# Side-chain swaps in a nanobody designed against Gp13

Target, Gp13: MSKINAKEVIATILSELLKDKTIAKFGTDYPTTWNQFPLVIYRTADKPLAVDSDKLELRTEWNITLEIYHQSTVTQIAQQIVDRLSAIGFLCALTDANTAGLKRVICTASGVVDNATKHVYHK

Starting nanobody, numbered sequentially along the chain: QVQLVESGGGLVQPGRSLRLSCAASGYNISYLSMAWYRQAPGKQRELVASITSTGSTDYADSVKGRFTISRDNGKNTVYLQMNSLKPEDTAVYYCNVLALNYWGQGTQVTVSS

Backbone model:
């Protein structure tokens, strides 16, 4: 039984947005040169919530943080990400957090993955 | 529960066409990238075609110009139009939600004279 990996989910979503040129760059590390916008930086964290007697992880809690940067409005980019994560089952929240002359939105997303059914739900 | 149900496979002669369908339930596929994979006997599963939520497509070199992936979000369905079929296209064809690594049961396509 394979487990859903939210890092792969996010990378797939962001690769689509990169391919259609909605964003210019994404990654898990801040760039050394800030010249490609719109930019998305993301992080994930996971926690086992249920494990069977063979230590197979039955349910996993995922927490996802995305930082979306642009020199102009980020609202539509943020909404496209929320639409995709919500369609999977993650609960999302957006926070405006402009910094250093850039527009920035922070998106947090959370959900619990049932690794048998591949269903995502939130607490 | 999420389900992907492939249909439209069959036995056809070389040079003919088939259209595969993948009906999804449990997800709204409007916001998701979808793909068709195939697996021939004794071979690993391979990507055939993919389509993004906005309609951008990508194809394996072996099927470019012959196969077309499309989506109908109103029917929550993805299609693979397969033209000019060759014996080497014989395989079980699977629909997949790329982000979730989630698969249907597959539909058999056999191209034989």
């Amino acid at each position: 039984m394979s487990k859903i990996n939210a890092k792969e989910v996010i990378a797939t979503i962001l690769s689509e947005l990169l391919k259609d040129k909605t964003i210019a760059k994404f990654g898990t590390d801040y760039p050394t040169t800030w010249n490609q916008f719109p930019l998305v930086i993301y992080r994930t964290a996971d926690k086992p919530l249920a494990v069977d007697s063979d230590k197979l992880e039955l349910r996993t809690e995922w927490n996802i943080t995305l930082e979306i940067y642009h020199q102009s409005t980020v609202t539509q980019i943020a909404q496209q990400i929320v639409d995709r994560l919500s369609a999977i089952g993650f609960l999302c929240a957006l926070t405006d957090a402009n910094t250093a002359g850039l527009k920035r939105v922070i998106c947090t997303a959370s959900g619990v993955v049932d690794n048998a059914t591949k269903h995502v739900y939130h607490k | 529960q999420v389900q992907l149900v492939e249909s439209g496979g069959g036995l056809v002669q070389p040079g003919r066409s088939l259209r595969l369908s993948c009906a999804a339930s449990g997800y709204n596929i409007s916001y998701l990238s979808m793909a068709w994979y195939r697996q021939a006997p004794g071979k690993q599963r391979e990507l055939v075609a993919s389509i993004t939520s906005t309609g951008s497509t990508d194809y394996a070199d072996s099927v470019k110009g012959r196969f077309t992936i499309s989506r109908d979000n109103g029917k929550n369905t993805v299609y693979l139009q397969m033209n000019s079929l060759k014996p080497e296209d014989t395989a079980v064809y699977y629909c997949n939600v790329l982000a979730l690594n989630y698969w249907g049961q597959g539909t058999q396509v056999t191209v034989s004279s």

All structures and changes in binding described here were computed, and none was measured.

## Serine in place of Thr54

The mutant with serine in place of the nanobody's Thr54 was predicted to bind less strongly than the starting design, which remained the current lead. This CDR2 threonine had only grazed the target's Glu16, Asp20 and Arg84. Serine lacks just a methyl group, yet the mutant could not be placed reliably, a result those faint contacts did not explain.

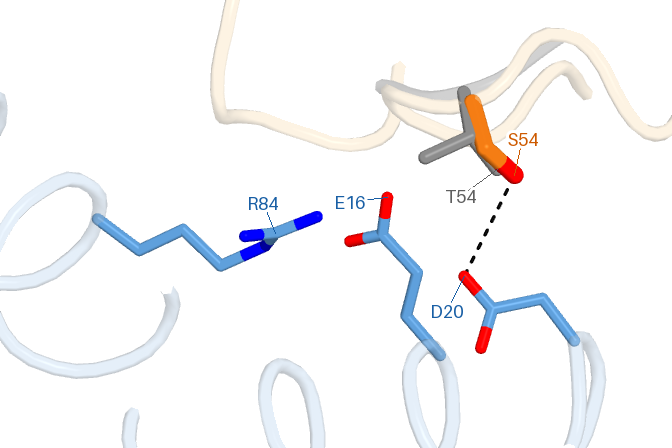
Serine in place of Thr54 near the target's Glu16, Asp20 and Arg84, with the old side chain gray, the new one orange and target residues blue. In every panel, a dashed line is a polar contact in that particular model; the text counts only contacts that most of the models share.

## Lys31, Leu53, Ile54 and Ser57

Applied to the current lead, lysine in place of Tyr31, leucine in place of Ser53, isoleucine in place of Thr54 and serine in place of Thr57 were predicted to disfavor binding. Tyr31, in CDR1, had rested against the target's Asp83, Arg84 and Ala87. Ser53, in CDR2, had hydrogen-bonded to the target's Glu16 and Arg84, while Thr57 had no lasting contact. Losing the ring or the hydroxyls may have mattered, but no dependable pose emerged.

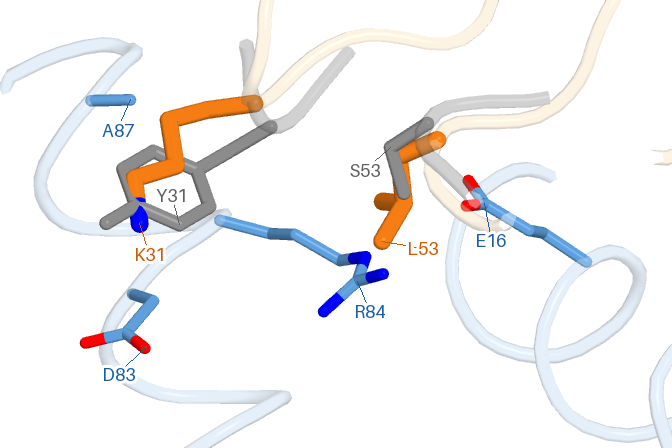
Lys31 and Leu53 overlaid on the earlier pose, with the target's Glu16, Asp83, Arg84 and Ala87.

## Asn31, Ala53 and Phe57

With asparagine in place of Tyr31, alanine in place of Ser53 and phenylalanine in place of Thr57, predicted affinity worsened. The ring at 31 and the hydroxyl at 53 were again removed, and the pose was again uncertain. No single swap could be blamed, and the mutant was not kept.

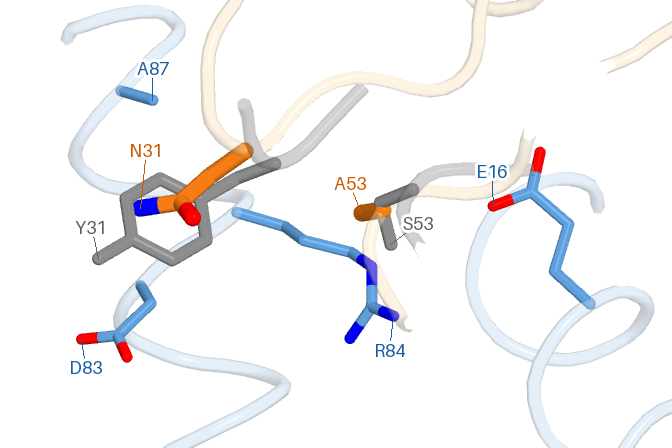
Asn31 and Ala53 with the target's Glu16, Asp83, Arg84 and Ala87.

## Phenylalanine in place of Tyr31

The mutant with phenylalanine in place of Tyr31 was expected to bind about as strongly as the current lead, which it did not replace. The tyrosine hydroxyl therefore seemed dispensable, although the pose was too uncertain to show whether the ring still met the same target residues.

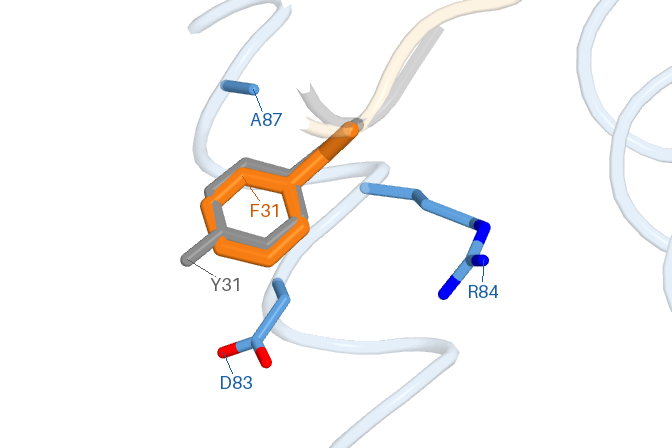
Phenylalanine in place of Tyr31 beside the target's Asp83, Arg84 and Ala87.

## Isoleucine in place of Leu100

Isoleucine in place of Leu100 favored binding in the prediction, and this mutant became the current lead. The CDR3 leucine had lain against the target's Ile4 and Ile88. Isoleucine kept both contacts and reached the target's Val9, while the nanobody's Leu32 gained contact with the target's Ala87. Branching closer to the backbone apparently suited this hydrophobic patch.

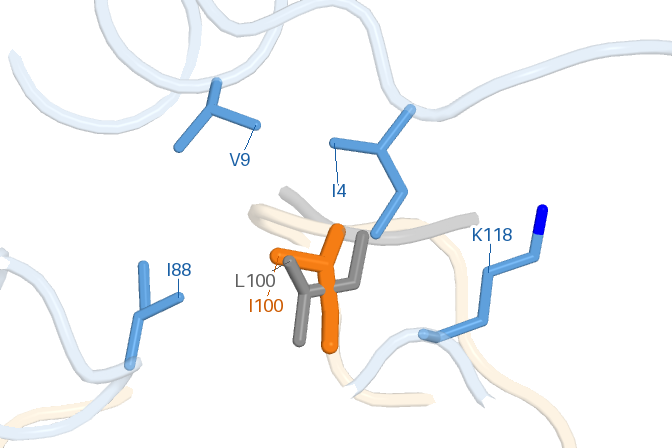
Isoleucine in place of Leu100 with the target's Ile4, Val9, Ile88 and Lys118.

## Alanine in place of Ser53

With alanine in place of Ser53, predicted affinity was roughly maintained, and the current lead stood. A hydrogen bond to the target's Arg84 dwindled to a faint touch, while the nanobody's Val2 gained contact with the target's His119. The bond may have been worth little, or the new contact may have offset its loss.

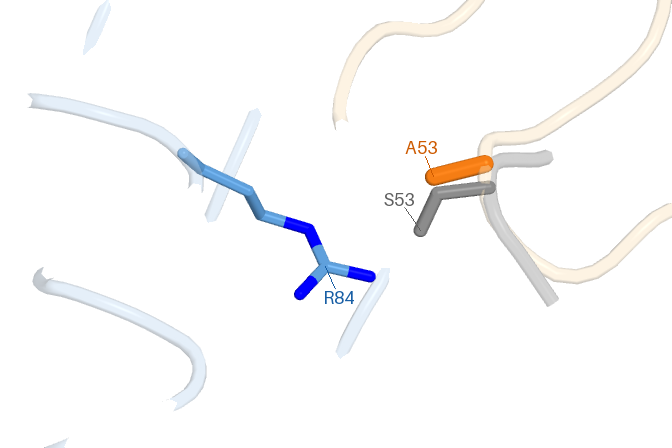
Alanine in place of Ser53 beside the target's Arg84.

## Ser52, Ala53, Arg56 and Val98

The mutant with serine in place of Thr52, alanine in place of Ser53, arginine in place of Ser56 and valine in place of Leu98 was predicted to bind more strongly, and became the current lead. Ser56, in CDR2, had made no lasting contact. Arginine formed a salt bridge with the target's Asp20 and lay along its Lys19, despite their like charges.

Position 52 had no steady contact before or after, Ala53 again gave up the hydrogen bond, and position 98, in CDR3, still only brushed the target's Thr12 and Glu16. The salt bridge was a plausible source of the gain, but was not tested alone.

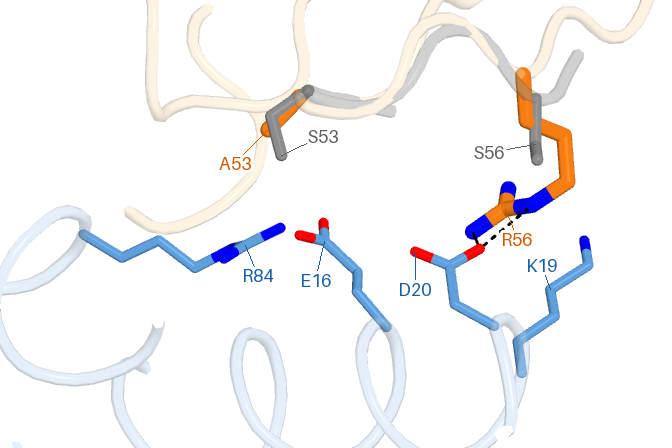
Arg56 and Ala53 with the target's Glu16, Lys19, Asp20 and Arg84.

## Gly28, Asn31, Ile32 and His33

Together, glycine in place of Asn28, asparagine in place of Tyr31, isoleucine in place of Leu32 and histidine in place of Ser33 were predicted to disfavor binding strongly. All four CDR1 residues had engaged the target. Asn28 had touched its Ala87 and shared a backbone hydrogen bond with it, Leu32 had met its Ala87 and Ile88, and Ser33 had hydrogen-bonded to its Glu16. Changing so much of the loop may have spoiled its fit, and no reliable pose remained.

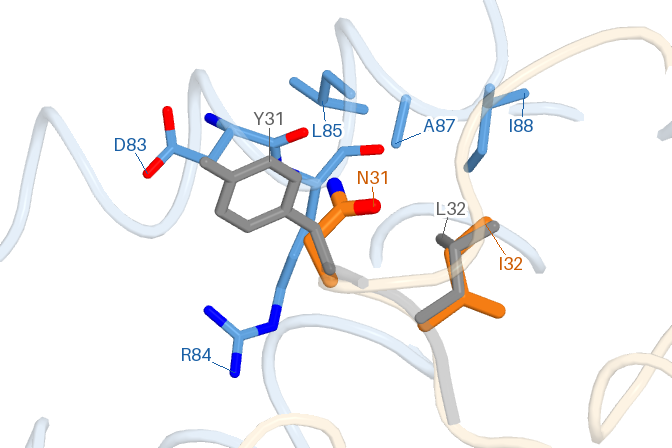
Asn31 and Ile32 overlaid on the earlier pose, with the target's Asp83, Arg84, Ala87 and Ile88.

## Arg27, Asp28, Ala32 and Val33

With arginine in place of Tyr27, aspartate in place of Asn28, alanine in place of Leu32 and valine in place of Ser33, predicted affinity fell sharply. Tyr27, also in CDR1, had rested on the target's Ile88 and hydrogen-bonded to the backbone of its Lys118. New charges and a shortened side chain plausibly suited this largely nonpolar surface poorly, though the mutant's pose was unresolved.

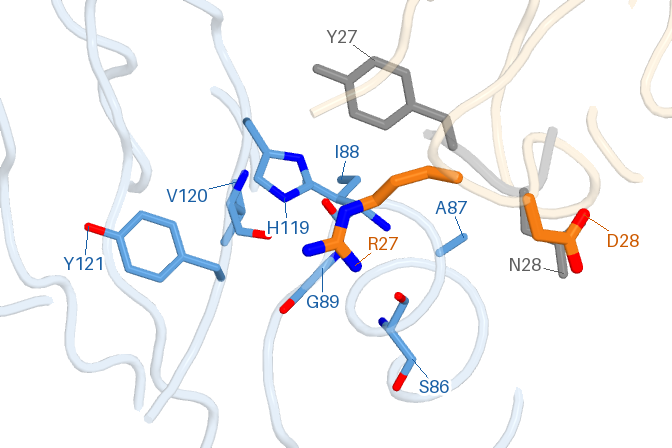
Arg27 and Asp28 overlaid on the earlier pose, near the target's Ala87, Ile88 and His119.

## Arg30, Ser56 and Pro99

The mutant with arginine in place of Ser30, serine in place of Arg56 and proline in place of Ala99 was expected to bind less strongly. Position 30, in CDR1, made no steady contact in either form. In CDR3, proline pressed against the target's Ile13, which alanine had only skimmed, but Ile100 lost the target's Ile4. Serine surrendered the contacts with the target's Lys19 and Asp20, a likely but unisolated cost.

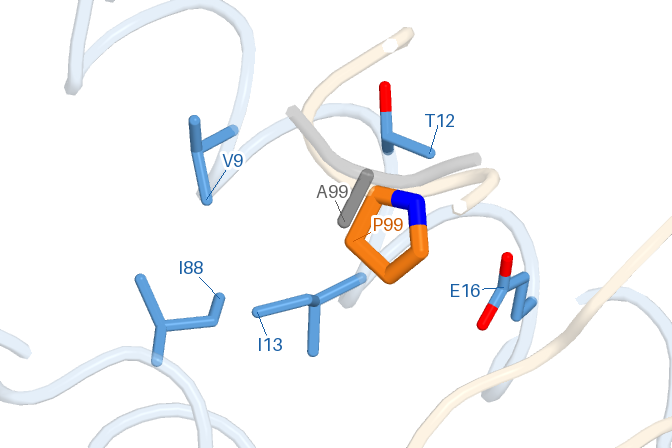
Proline in place of Ala99 with the target's Val9, Thr12, Ile13, Glu16 and Ile88.

## Glutamate in place of Ser33

Applied to the current lead, glutamate in place of Ser33 heavily disfavored modelled binding. It exchanged a hydrogen-bond donor to the target's Glu16 for a like charge. Repulsion in this setting was a reasonable inference, but no trustworthy pose was available to confirm it.

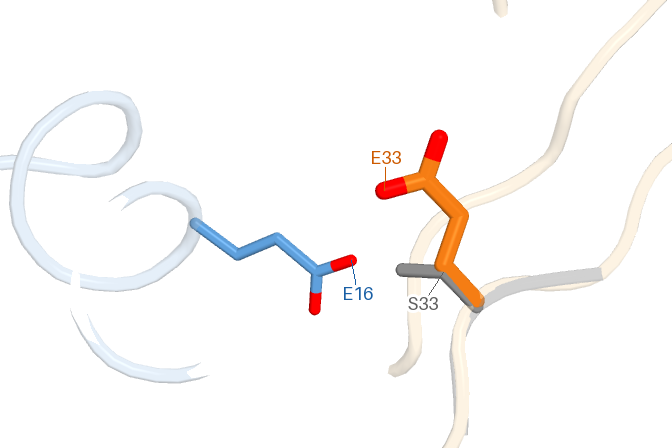
Glutamate in place of Ser33 overlaid on the earlier pose, beside the target's Glu16.

## Phe27, Phe31, Gln33 and Lys56

With phenylalanine in place of both Tyr27 and Tyr31, glutamine in place of Ser33 and lysine in place of Arg56, predicted affinity worsened greatly. These fairly conservative swaps altered the groups that had bonded to the target's Lys118 backbone, Glu16 and Asp20. Their costs may have accumulated, but the mutant could not be positioned with confidence.

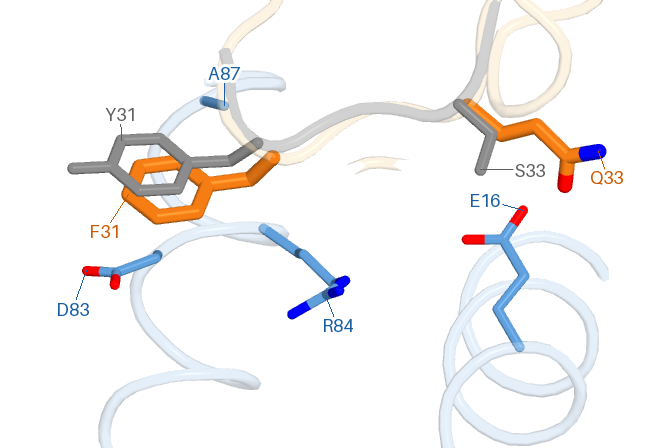
Phe31 and Gln33 overlaid on the earlier pose, with the target's Glu16, Asp83, Arg84 and Ala87.

## Trp27, Phe31 and Glu33

The mutant with tryptophan in place of Tyr27, phenylalanine in place of Tyr31 and glutamate in place of Ser33 was predicted to bind more strongly, and became the current lead. Trp27 lost the hydrogen bond and only grazed the target's Ala87 and Ile88, while Phe31 preserved the tyrosine's contacts. Glu33 sat near the like-charged Glu16 of the target. Ala99 settled against the target's Ile13, and Ile100 lost the target's Ile4.

These contacts did not explain the gain. Since Glu33 alone had been so costly in the prediction, its effect appeared to depend on the rest of the loop.

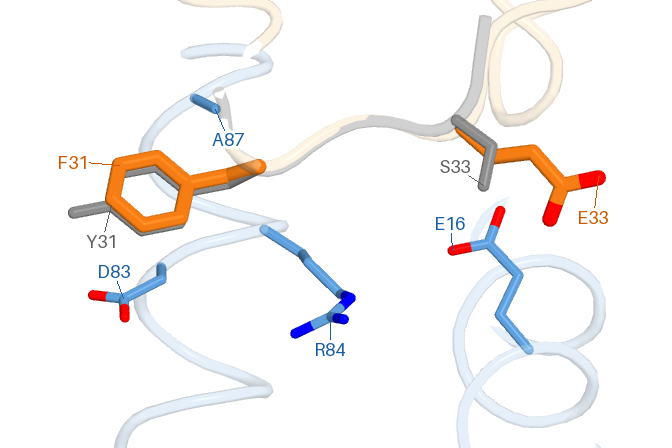
Phe31 and Glu33 with the target's Glu16, Asp83, Arg84 and Ala87.

## Leu31, Thr33 and His56

Leucine in place of Phe31, threonine in place of Glu33 and histidine in place of Arg56 were together expected to disfavor binding severely. Threonine restored a hydrogen bond to the target's Glu16, and the nanobody's Asp58 gained a salt bridge to the target's Lys19. However, leucine no longer reached the target's Arg84, and histidine lost the salt bridge to its Asp20 and scarcely met its Lys19. Thr54 also lost a hydrogen bond to that aspartate, and Ala99 left the target's Ile13. The losses apparently outweighed the gains.

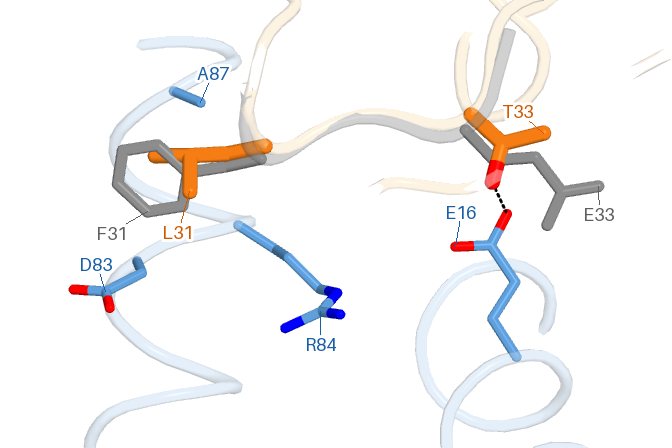
Leu31 and Thr33 with the target's Glu16, Asp83, Arg84 and Ala87.

## Arginine in place of Ser30

With arginine in place of Ser30, predicted affinity improved, and the mutant became the current lead. Neither residue touched the target steadily, so contacts offered no explanation. An influence on loop shape or overall charge was possible.

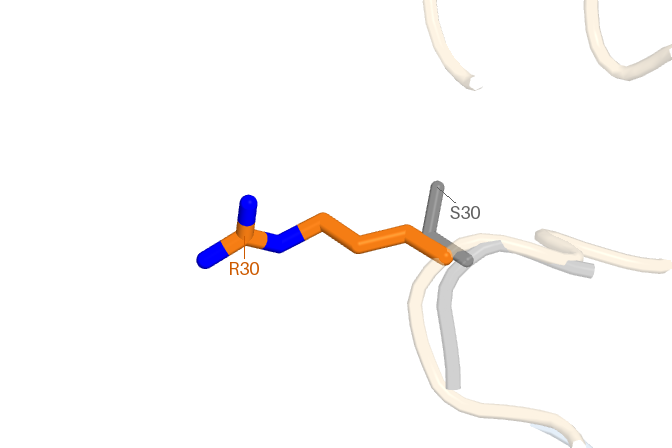
Arginine in place of Ser30, with no target residue near enough to be drawn.

## Histidine in place of Ala99

The mutant with histidine in place of Ala99 was predicted to bind less strongly. Alanine had rested against the target's Ile13. Histidine kept that contact, reached the target's Thr12 and Arg84, and hydrogen-bonded to its Glu16. Crowding or partial burial of the polar ring may have cost more than these contacts returned.

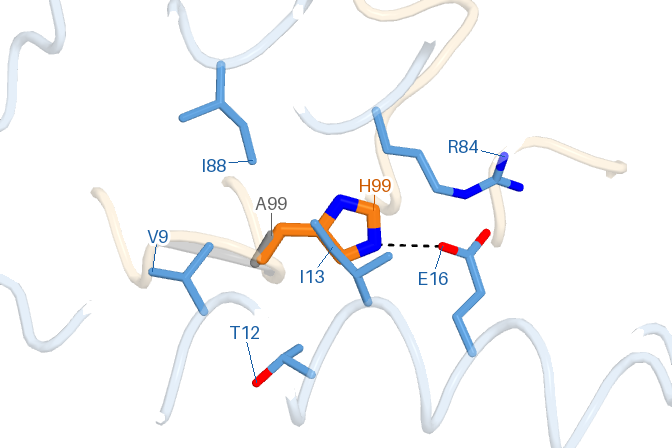
Histidine in place of Ala99 with the target's Thr12, Ile13, Glu16 and Arg84.

## Tyrosine in place of Arg56

Applied to the current lead, tyrosine in place of Arg56 was predicted to disfavor binding. The ring still lay along the target's Lys19, but could not form the salt bridge to its Asp20. This single swap suggested that the charge pair mattered beyond the packing.

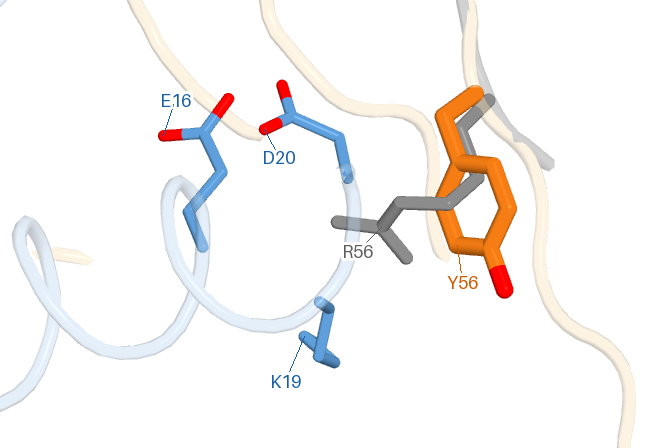
Tyrosine in place of Arg56 with the target's Glu16, Lys19 and Asp20.

## The resulting design

The best design was the lead established by arginine in place of Ser30. It also carried Trp27, Phe31, Glu33, Ser52, Ala53, Arg56, Val98 and Ile100. It was predicted to bind far more strongly than the starting nanobody, through a confidently modelled interface.

Final nanobody: QVQLVESGGGLVQPGRSLRLSCAASGWNIRFLEMAWYRQAPGKQRELVASISATGRTDYADSVKGRFTISRDNGKNTVYLQMNSLKPEDTAVYYCNVVAINYWGQGTQVTVSS

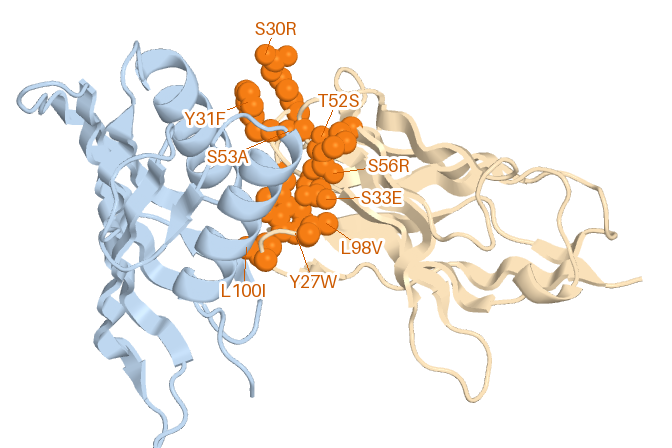
The final complex, with the target pale blue, the nanobody pale orange and side chains that differ from the start as orange spheres.

## What Gp13 wanted from a binder

The predictions favored nonpolar packing against a mostly helical surface. In CDR3, this meant isoleucine at 100 against the target's Val9 and Ile88, and a small alanine at 99 against its Ile13, with the unvaried Tyr102 meeting its Lys118. In CDR1, an aromatic ring at 31 covered the target's Asp83 and Ala87, and Leu32 shared the latter.

In CDR2, they favored arginine at 56 and threonine at 54, both bonded to the target's Asp20. Small residues at 52 and 53 met the target's Glu16, through packing and a backbone hydrogen bond respectively. Arginine at 30 was favored without any steady contact.

The predictions argued against histidine at 99, serine at 54 and giving up Arg56. Every mutant without a ring at 31 also fared worse, though always alongside other swaps. Glutamate at 33 was tolerated only in company with Trp27 and Phe31, and was best avoided as a lone swap.